# Designing a nanobody against a bacterial DUF3788 domain-containing protein

Target, a bacterial DUF3788 domain-containing protein: MEDLLKEETYSFVSPRDKKFIIAFDAEMDRLGYTSNQTIGDGYCWGRKMIIYTKAGVKSKKSYARIYLRENNLILRMYFSSVDKQRQAIEQAPDYIQQAFTGDYGACKHCHNMKEDSSCSHRKSYTIHGKQYEFCDGFAFWFFSPDLARIPEYIKLFLAFYPEKRKK

Starting nanobody, numbered sequentially along the chain: QVQLAETGGGLVQPGGARTLSCAASESLSNINLMGWYRQAPGKPRELVAEIDTSDYTRYGDSLKGRFTISRDNAANTVNLQMNNLAPEDTALYYCNALLLRRRDPYDYWGQGTQVTVSS

Predicted starting complex, target first:
């Protein structure tokens, strides 16, 4: 990852944001999740994107993504069954909790006012006694991530995706 | 959709201080990240400071602790206190707001306010 980010194509990424990407990539790799050392098109979410998949399996399920933008990064992490991790979220720093308590509206493929009762992804969860509604298994958004936050991002990730005794 | 209005620019003597203010057309509680950026002629735009809804702040590396970003929810403004200004701080200063609408990120920019530091 470090050598890849030295390429001219990535000169729009600040040195500080490159340090975050390198450190986060190393932590995800240590946990068995790989970027395949590949940086792709970010489409409407950023100029470039890094996708994390589980290493050594056929599934291409996305567990996390980093969007590389001119001004900052966006980290997305994909979580399901949020209520099972309520205590971990409630005890986390505010920059973790706000990803679960923000009012970001319904997704563009799901409309609360014209609900199709067959949508299996719309779930509710509770944080500090308040109920929230979200598309289960979709991404939660972490804006402007930095090095100091990596331990808390990894702690949260491991709450949802525990390490097995032997990998 | 979000309108941003910067005030407080102008001519400043070296060593002087100035406060920039950015008024937003939406409640600051609905904006995920607000910040100040600057661009000097012939240089890329760079981060000066940013603040989120939890008052977590980040500063650009070149500021040497001279600048402070703060949020005023009652006035619905984000303010940049600039101290000990030098000619290198001469730039067009932009307010920026980042927020999600229907799970898509949107950036909104003000018109910018010029800060000129000269003897």

All structures and binding outcomes here are computed predictions, with no measurements behind them.

## D52F

The binder's D52, in CDR2, forms a salt bridge with target R149. With phenylalanine in its place, the variant scores far below the starting design. The ring rests against target Q98 and F143, but the bridge is gone, and binder L98 loses target R69. Nonpolar contact seems a poor exchange for the charge pair.

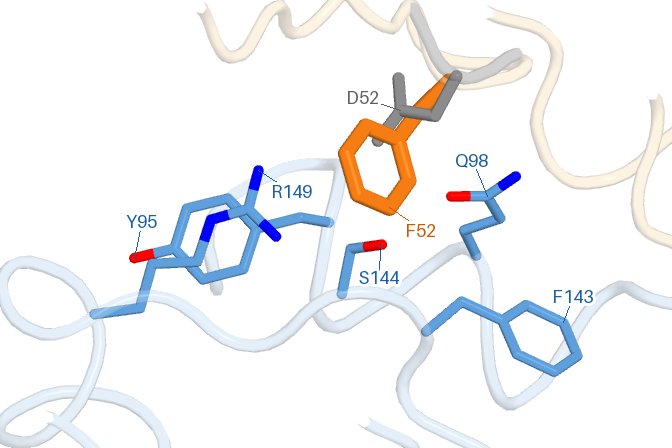
D52F near target Q98, F143 and R149, with the old side chain gray, the new one orange and target residues blue. Dashes in these pictures mark polar contacts in a single prediction; only those that persist from model to model count as bonds in the text.

## D52T/Y59E

Threonine now replaces the bridging aspartate, and glutamate replaces CDR2's Y59, whose backbone hydrogen-bonds to target R16. This variant ranks lower than the start. E59 keeps the backbone bond, while T52 finds no lasting partner, making the missing salt bridge the likelier cause.

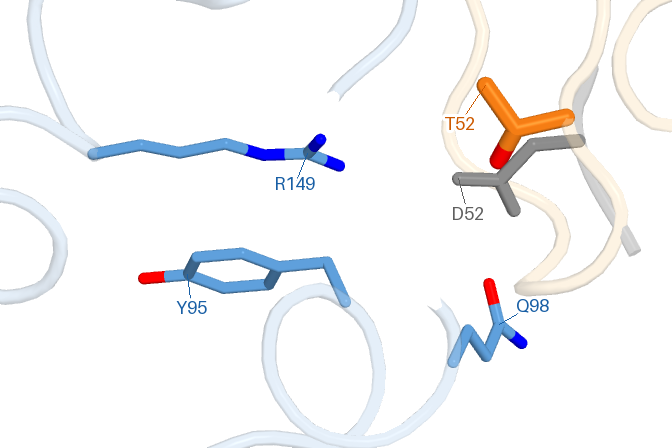
D52T beside target Y95, Q98 and R149.

## T53L/L98Y

T53 in CDR2 hydrogen-bonds to target Q98, and L98 in CDR3 lies against target R69 and F143. The predicted effect of substituting both is strongly negative. L53 cannot make that bond and only grazes Q98. Binder Y98 adds target I74, but binder L100 loses target Y104 and binder D104 loses its bond to target W45, suggesting that the larger ring displaces the loop.

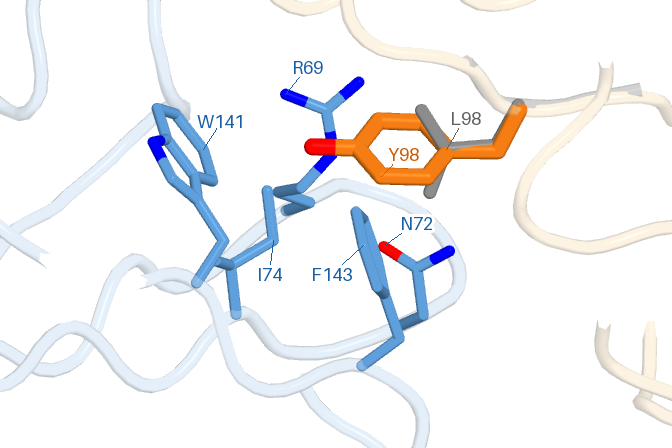
L98Y among target R69, I74, W141 and F143.

## Y56F/Y106V

CDR2's Y56 touches target Y95, whereas CDR3's Y106 has no consistent contact. The variant scores above the start and becomes the working design. F56 now sits against target D146 and R149, and V106 still has no regular partner. Losing the hydroxyl may let the ring settle beside the arginine, though neither substitution is tested alone.

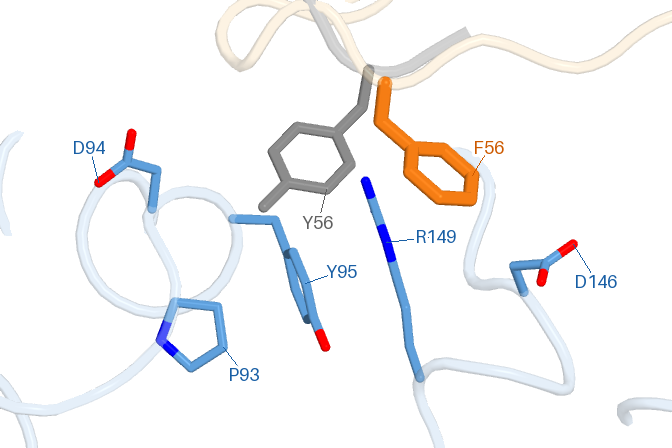
Y56F near target Y95, D146 and R149.

## D52E/L100N

This pair lengthens the acid that pairs with target R149 and makes CDR3's L100 polar where it meets target Y104, W141 and F143. It ranks much lower than the working design. E52 keeps the salt bridge, but N100 loses F143, and binder L33, F56 and R58 lose contacts with target S144 or D146. The amide may suit the aromatic patch poorly, or the longer acid may shift CDR2.

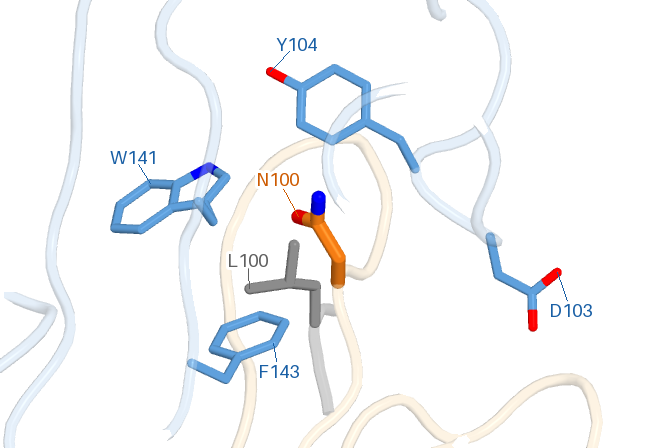
L100N facing target Y104, W141 and F143.

## R102V/R103Y

In CDR3, R102 leans on target K108, and R103 on target Y104 and F134. Replacing both has a negative predicted effect. V102 merely brushes target Y104, and Y103 skims several residues, including target W45 and W141. Neither appears to replace the packing of the long arginine side chains.

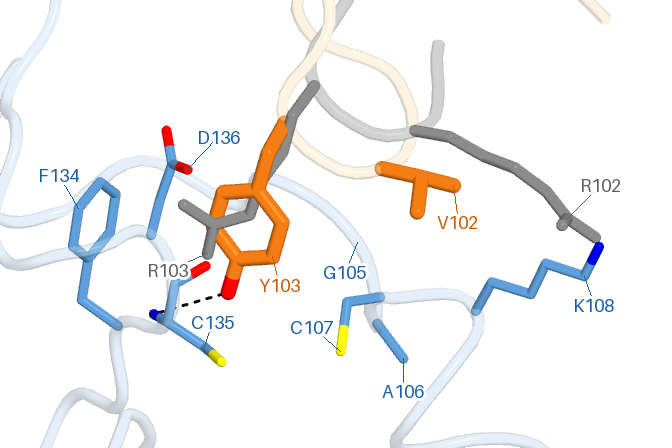
R102V and R103Y near target K108, F134 and C135.

## R103I

Here only R103 changes, giving up its contacts with target Y104 and F134. The variant scores below the working design. Isoleucine reaches target F138 instead; its branching close to the backbone may be awkward in this loop.

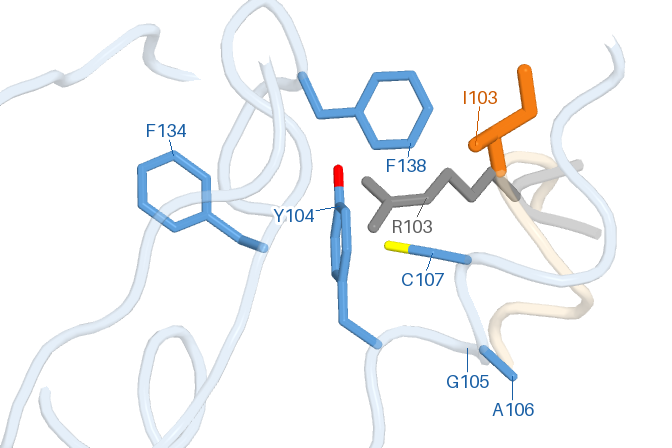
R103I near target Y104, F134 and F138.

## D52K

Lysine reverses the charge of binder D52, the partner of target R149. The predicted effect is large and negative. K52 hydrogen-bonds to the backbone of target S144 but brings a positive charge close to R149, while binder L33 and F56 lose target S144 and D146, respectively. Attraction has probably become repulsion.

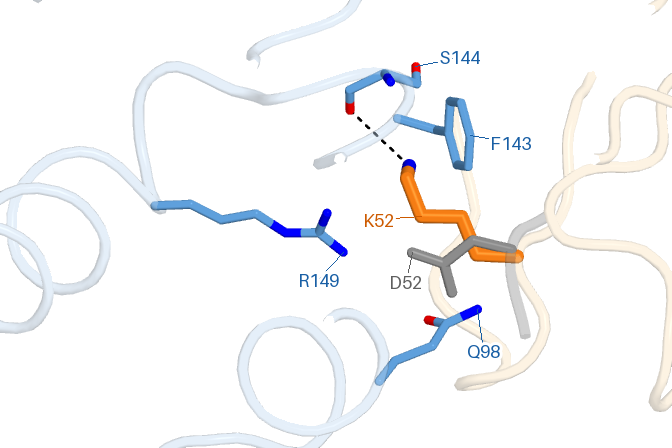
D52K beside target S144 and R149.

## S54G/L100F

CDR2's S54 touches target Y95 and hydrogen-bonds to its backbone and to target Q98; binder L100 occupies the aromatic patch of target Y104, W141 and F143. Together, the substitutions score far below the working design. G54 retains only a faint contact with Q98, and F100 loses Y104. Either the missing hydroxyl or the bulkier ring could be responsible.

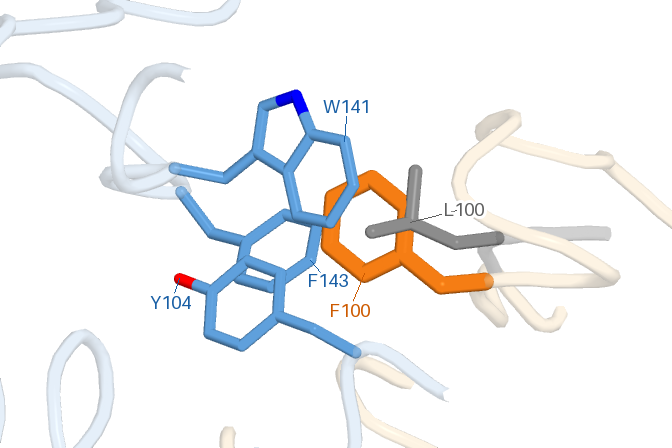
L100F against target Y104, W141 and F143.

## R103G

Glycine removes the side chain with which binder R103 touches target Y104 and F134. This variant ranks higher and becomes the working design. The backbone of G103 hydrogen-bonds to target W141, and binder L33 gains contact with target F143. Glycine's small size and flexibility plausibly allow a close approach that arginine, tyrosine and isoleucine hinder.

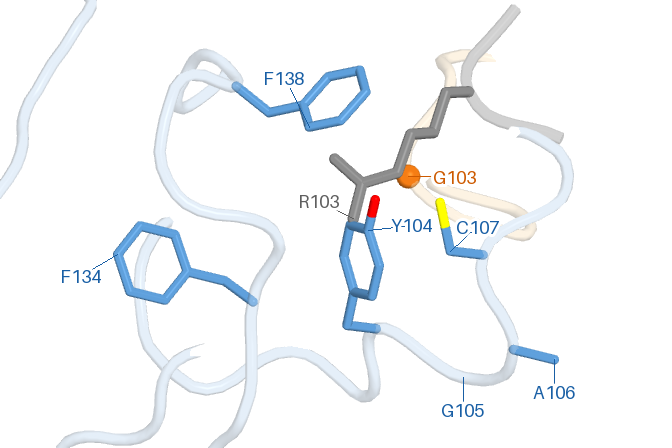
R103G near target Y104, F134 and F138.

## S54R/T57Y

In the working design, binder S54 only lightly touches target D94, Y95, Q98 and R149, and binder T57 grazes target R16. Enlarging both CDR2 residues has a strongly negative predicted effect. R54 lies against D94 without forming a salt bridge, Y57 has no stable partner, and binder L33 loses target F143. These contacts do not readily explain so large a drop.

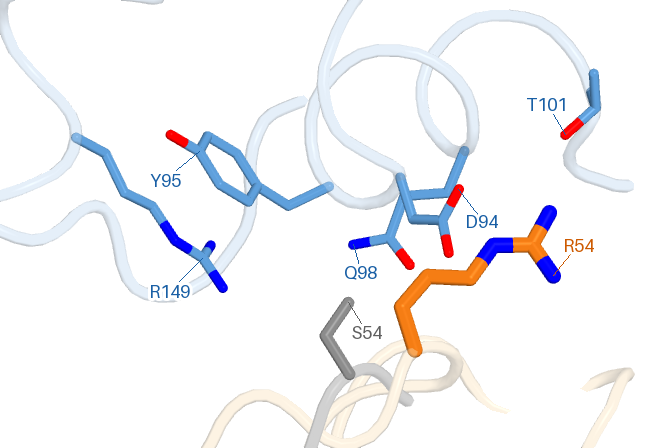
S54R near target D94, Y95, Q98 and R149.

## L98E/P105V

Both sites belong to CDR3: L98 touches target F143, and P105 nestles against target W45, I74, W141 and F143. The variant ranks far lower, and its placement on the target is too uncertain to assign contacts. A charge beside this nonpolar surface could be costly, as could losing the proline that stiffens the loop.

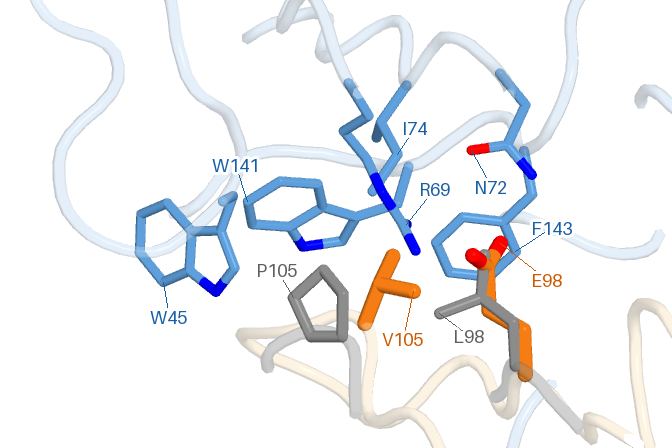
L98E and P105V, overlaid on the earlier design's pose, near target W45, I74, W141 and F143.

## Y59F/G103A

Binder Y59 now only brushes target R16, while binder G103 makes its backbone bond to target W141. With both substituted, the design scores below the working one. F59 behaves much like the tyrosine, but A103 loses the bond, and binder R102 and D104 both lose target K108. Even a methyl group may disturb this close approach.

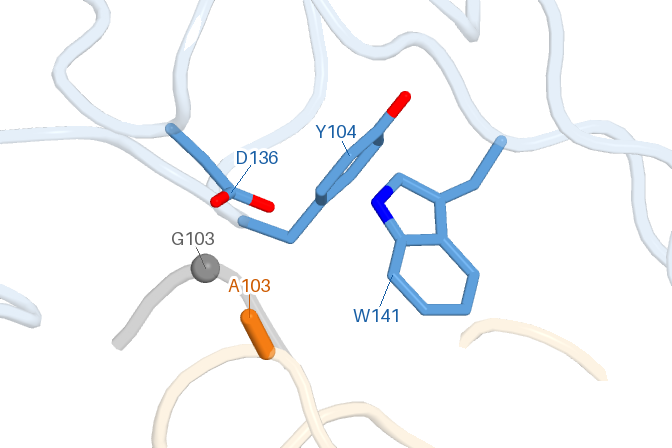
G103A near target Y104, D136 and W141.

## L33I/D52N

L33 in CDR1 contacts target F143 and S144, and binder D52 pairs with target R149. Changing one's branching and the other's charge gives a variant that ranks much lower. No reliable bound arrangement emerges. Loss of the salt bridge would fit earlier variants, but isoleucine may also contribute.

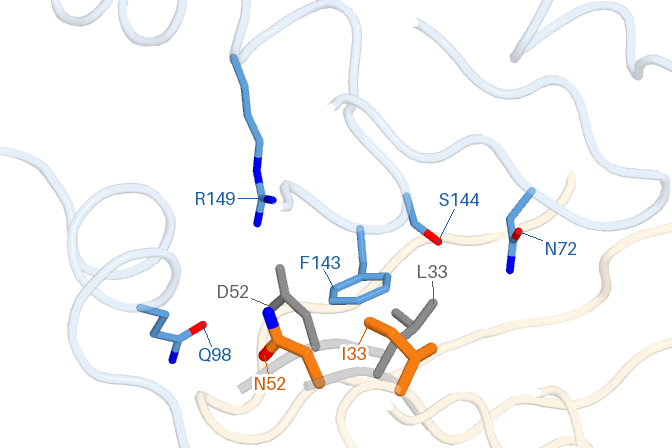
L33I and D52N near target F143, S144 and R149.

## R58K/R102N

CDR2's R58 forms a salt bridge with target D17, hydrogen-bonds to target S144 and lies against the like-charged target R16. CDR3's R102 rests on target K108. The predicted effect is positive, and both substitutions are kept.

K58 remains near R16 and bonded to S144, but switches its salt bridge to target D146 and bonds to the backbone of target S144 and P145. The backbone of N102 bonds to target D103 and K108. Binder L100 and G103 also reach target D103, although binder L33 loses target F143. Lysine may fit its site better, and removing a positive charge beside K108 may let CDR3 draw closer; their contributions cannot be separated.

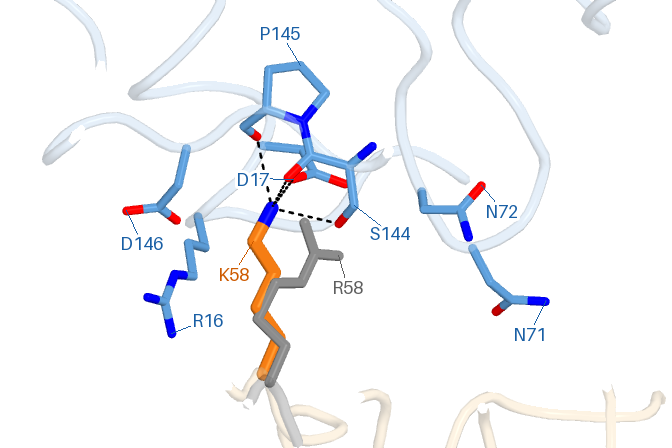
R58K among target R16, D17, S144, P145 and D146.

## The final design

The best design carries Y56F/R58K/R102N/R103G/Y106V. It ranks far higher than the start, and its interface is predicted with confidence.

Final sequence: QVQLAETGGGLVQPGGARTLSCAASESLSNINLMGWYRQAPGKPRELVAEIDTSDFTKYGDSLKGRFTISRDNAANTVNLQMNNLAPEDTALYYCNALLLRNGDPVDYWGQGTQVTVSS

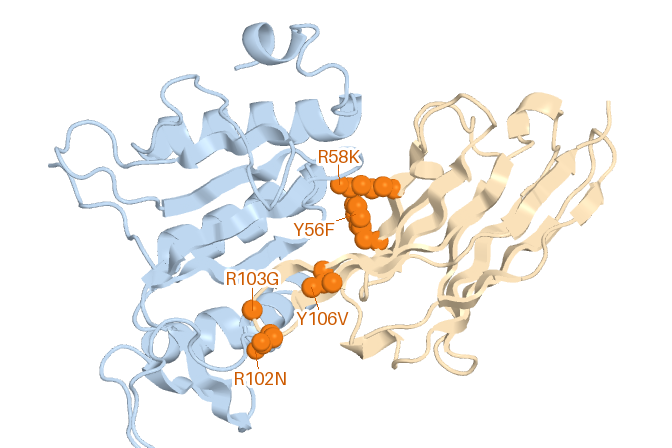
The final complex, with the target pale blue, the binder pale orange and side chains that differ from the start shown as orange spheres.

## What this target wants from a binder

The predictions favor compact nonpolar residues against the target's W45, I74, Y104, W141 and F143, supplied by binder L98, L100 and P105. Variants with aromatic, polar or charged replacements at 98 or 100 all rank lower, though each carries another substitution. Nearby, glycine is favored at binder position 103, where the backbone bonds to the target. Asparagine at 102 accompanies further backbone bonding.

Around this patch, the predictions favor matched charges, most clearly binder D52 opposite target R149. Binder K58, D104 and D107 also pair with target D146, K108 and R69, respectively. Binder F56 covers target D146 and R149, while binder E50 and T53 offer hydrogen bonds to target S144 and Q98.

For predicted binding, avoid neutral or positive residues at binder position 52 and added bulk at 103, and be cautious about replacing the small polar residues at 53 and 54.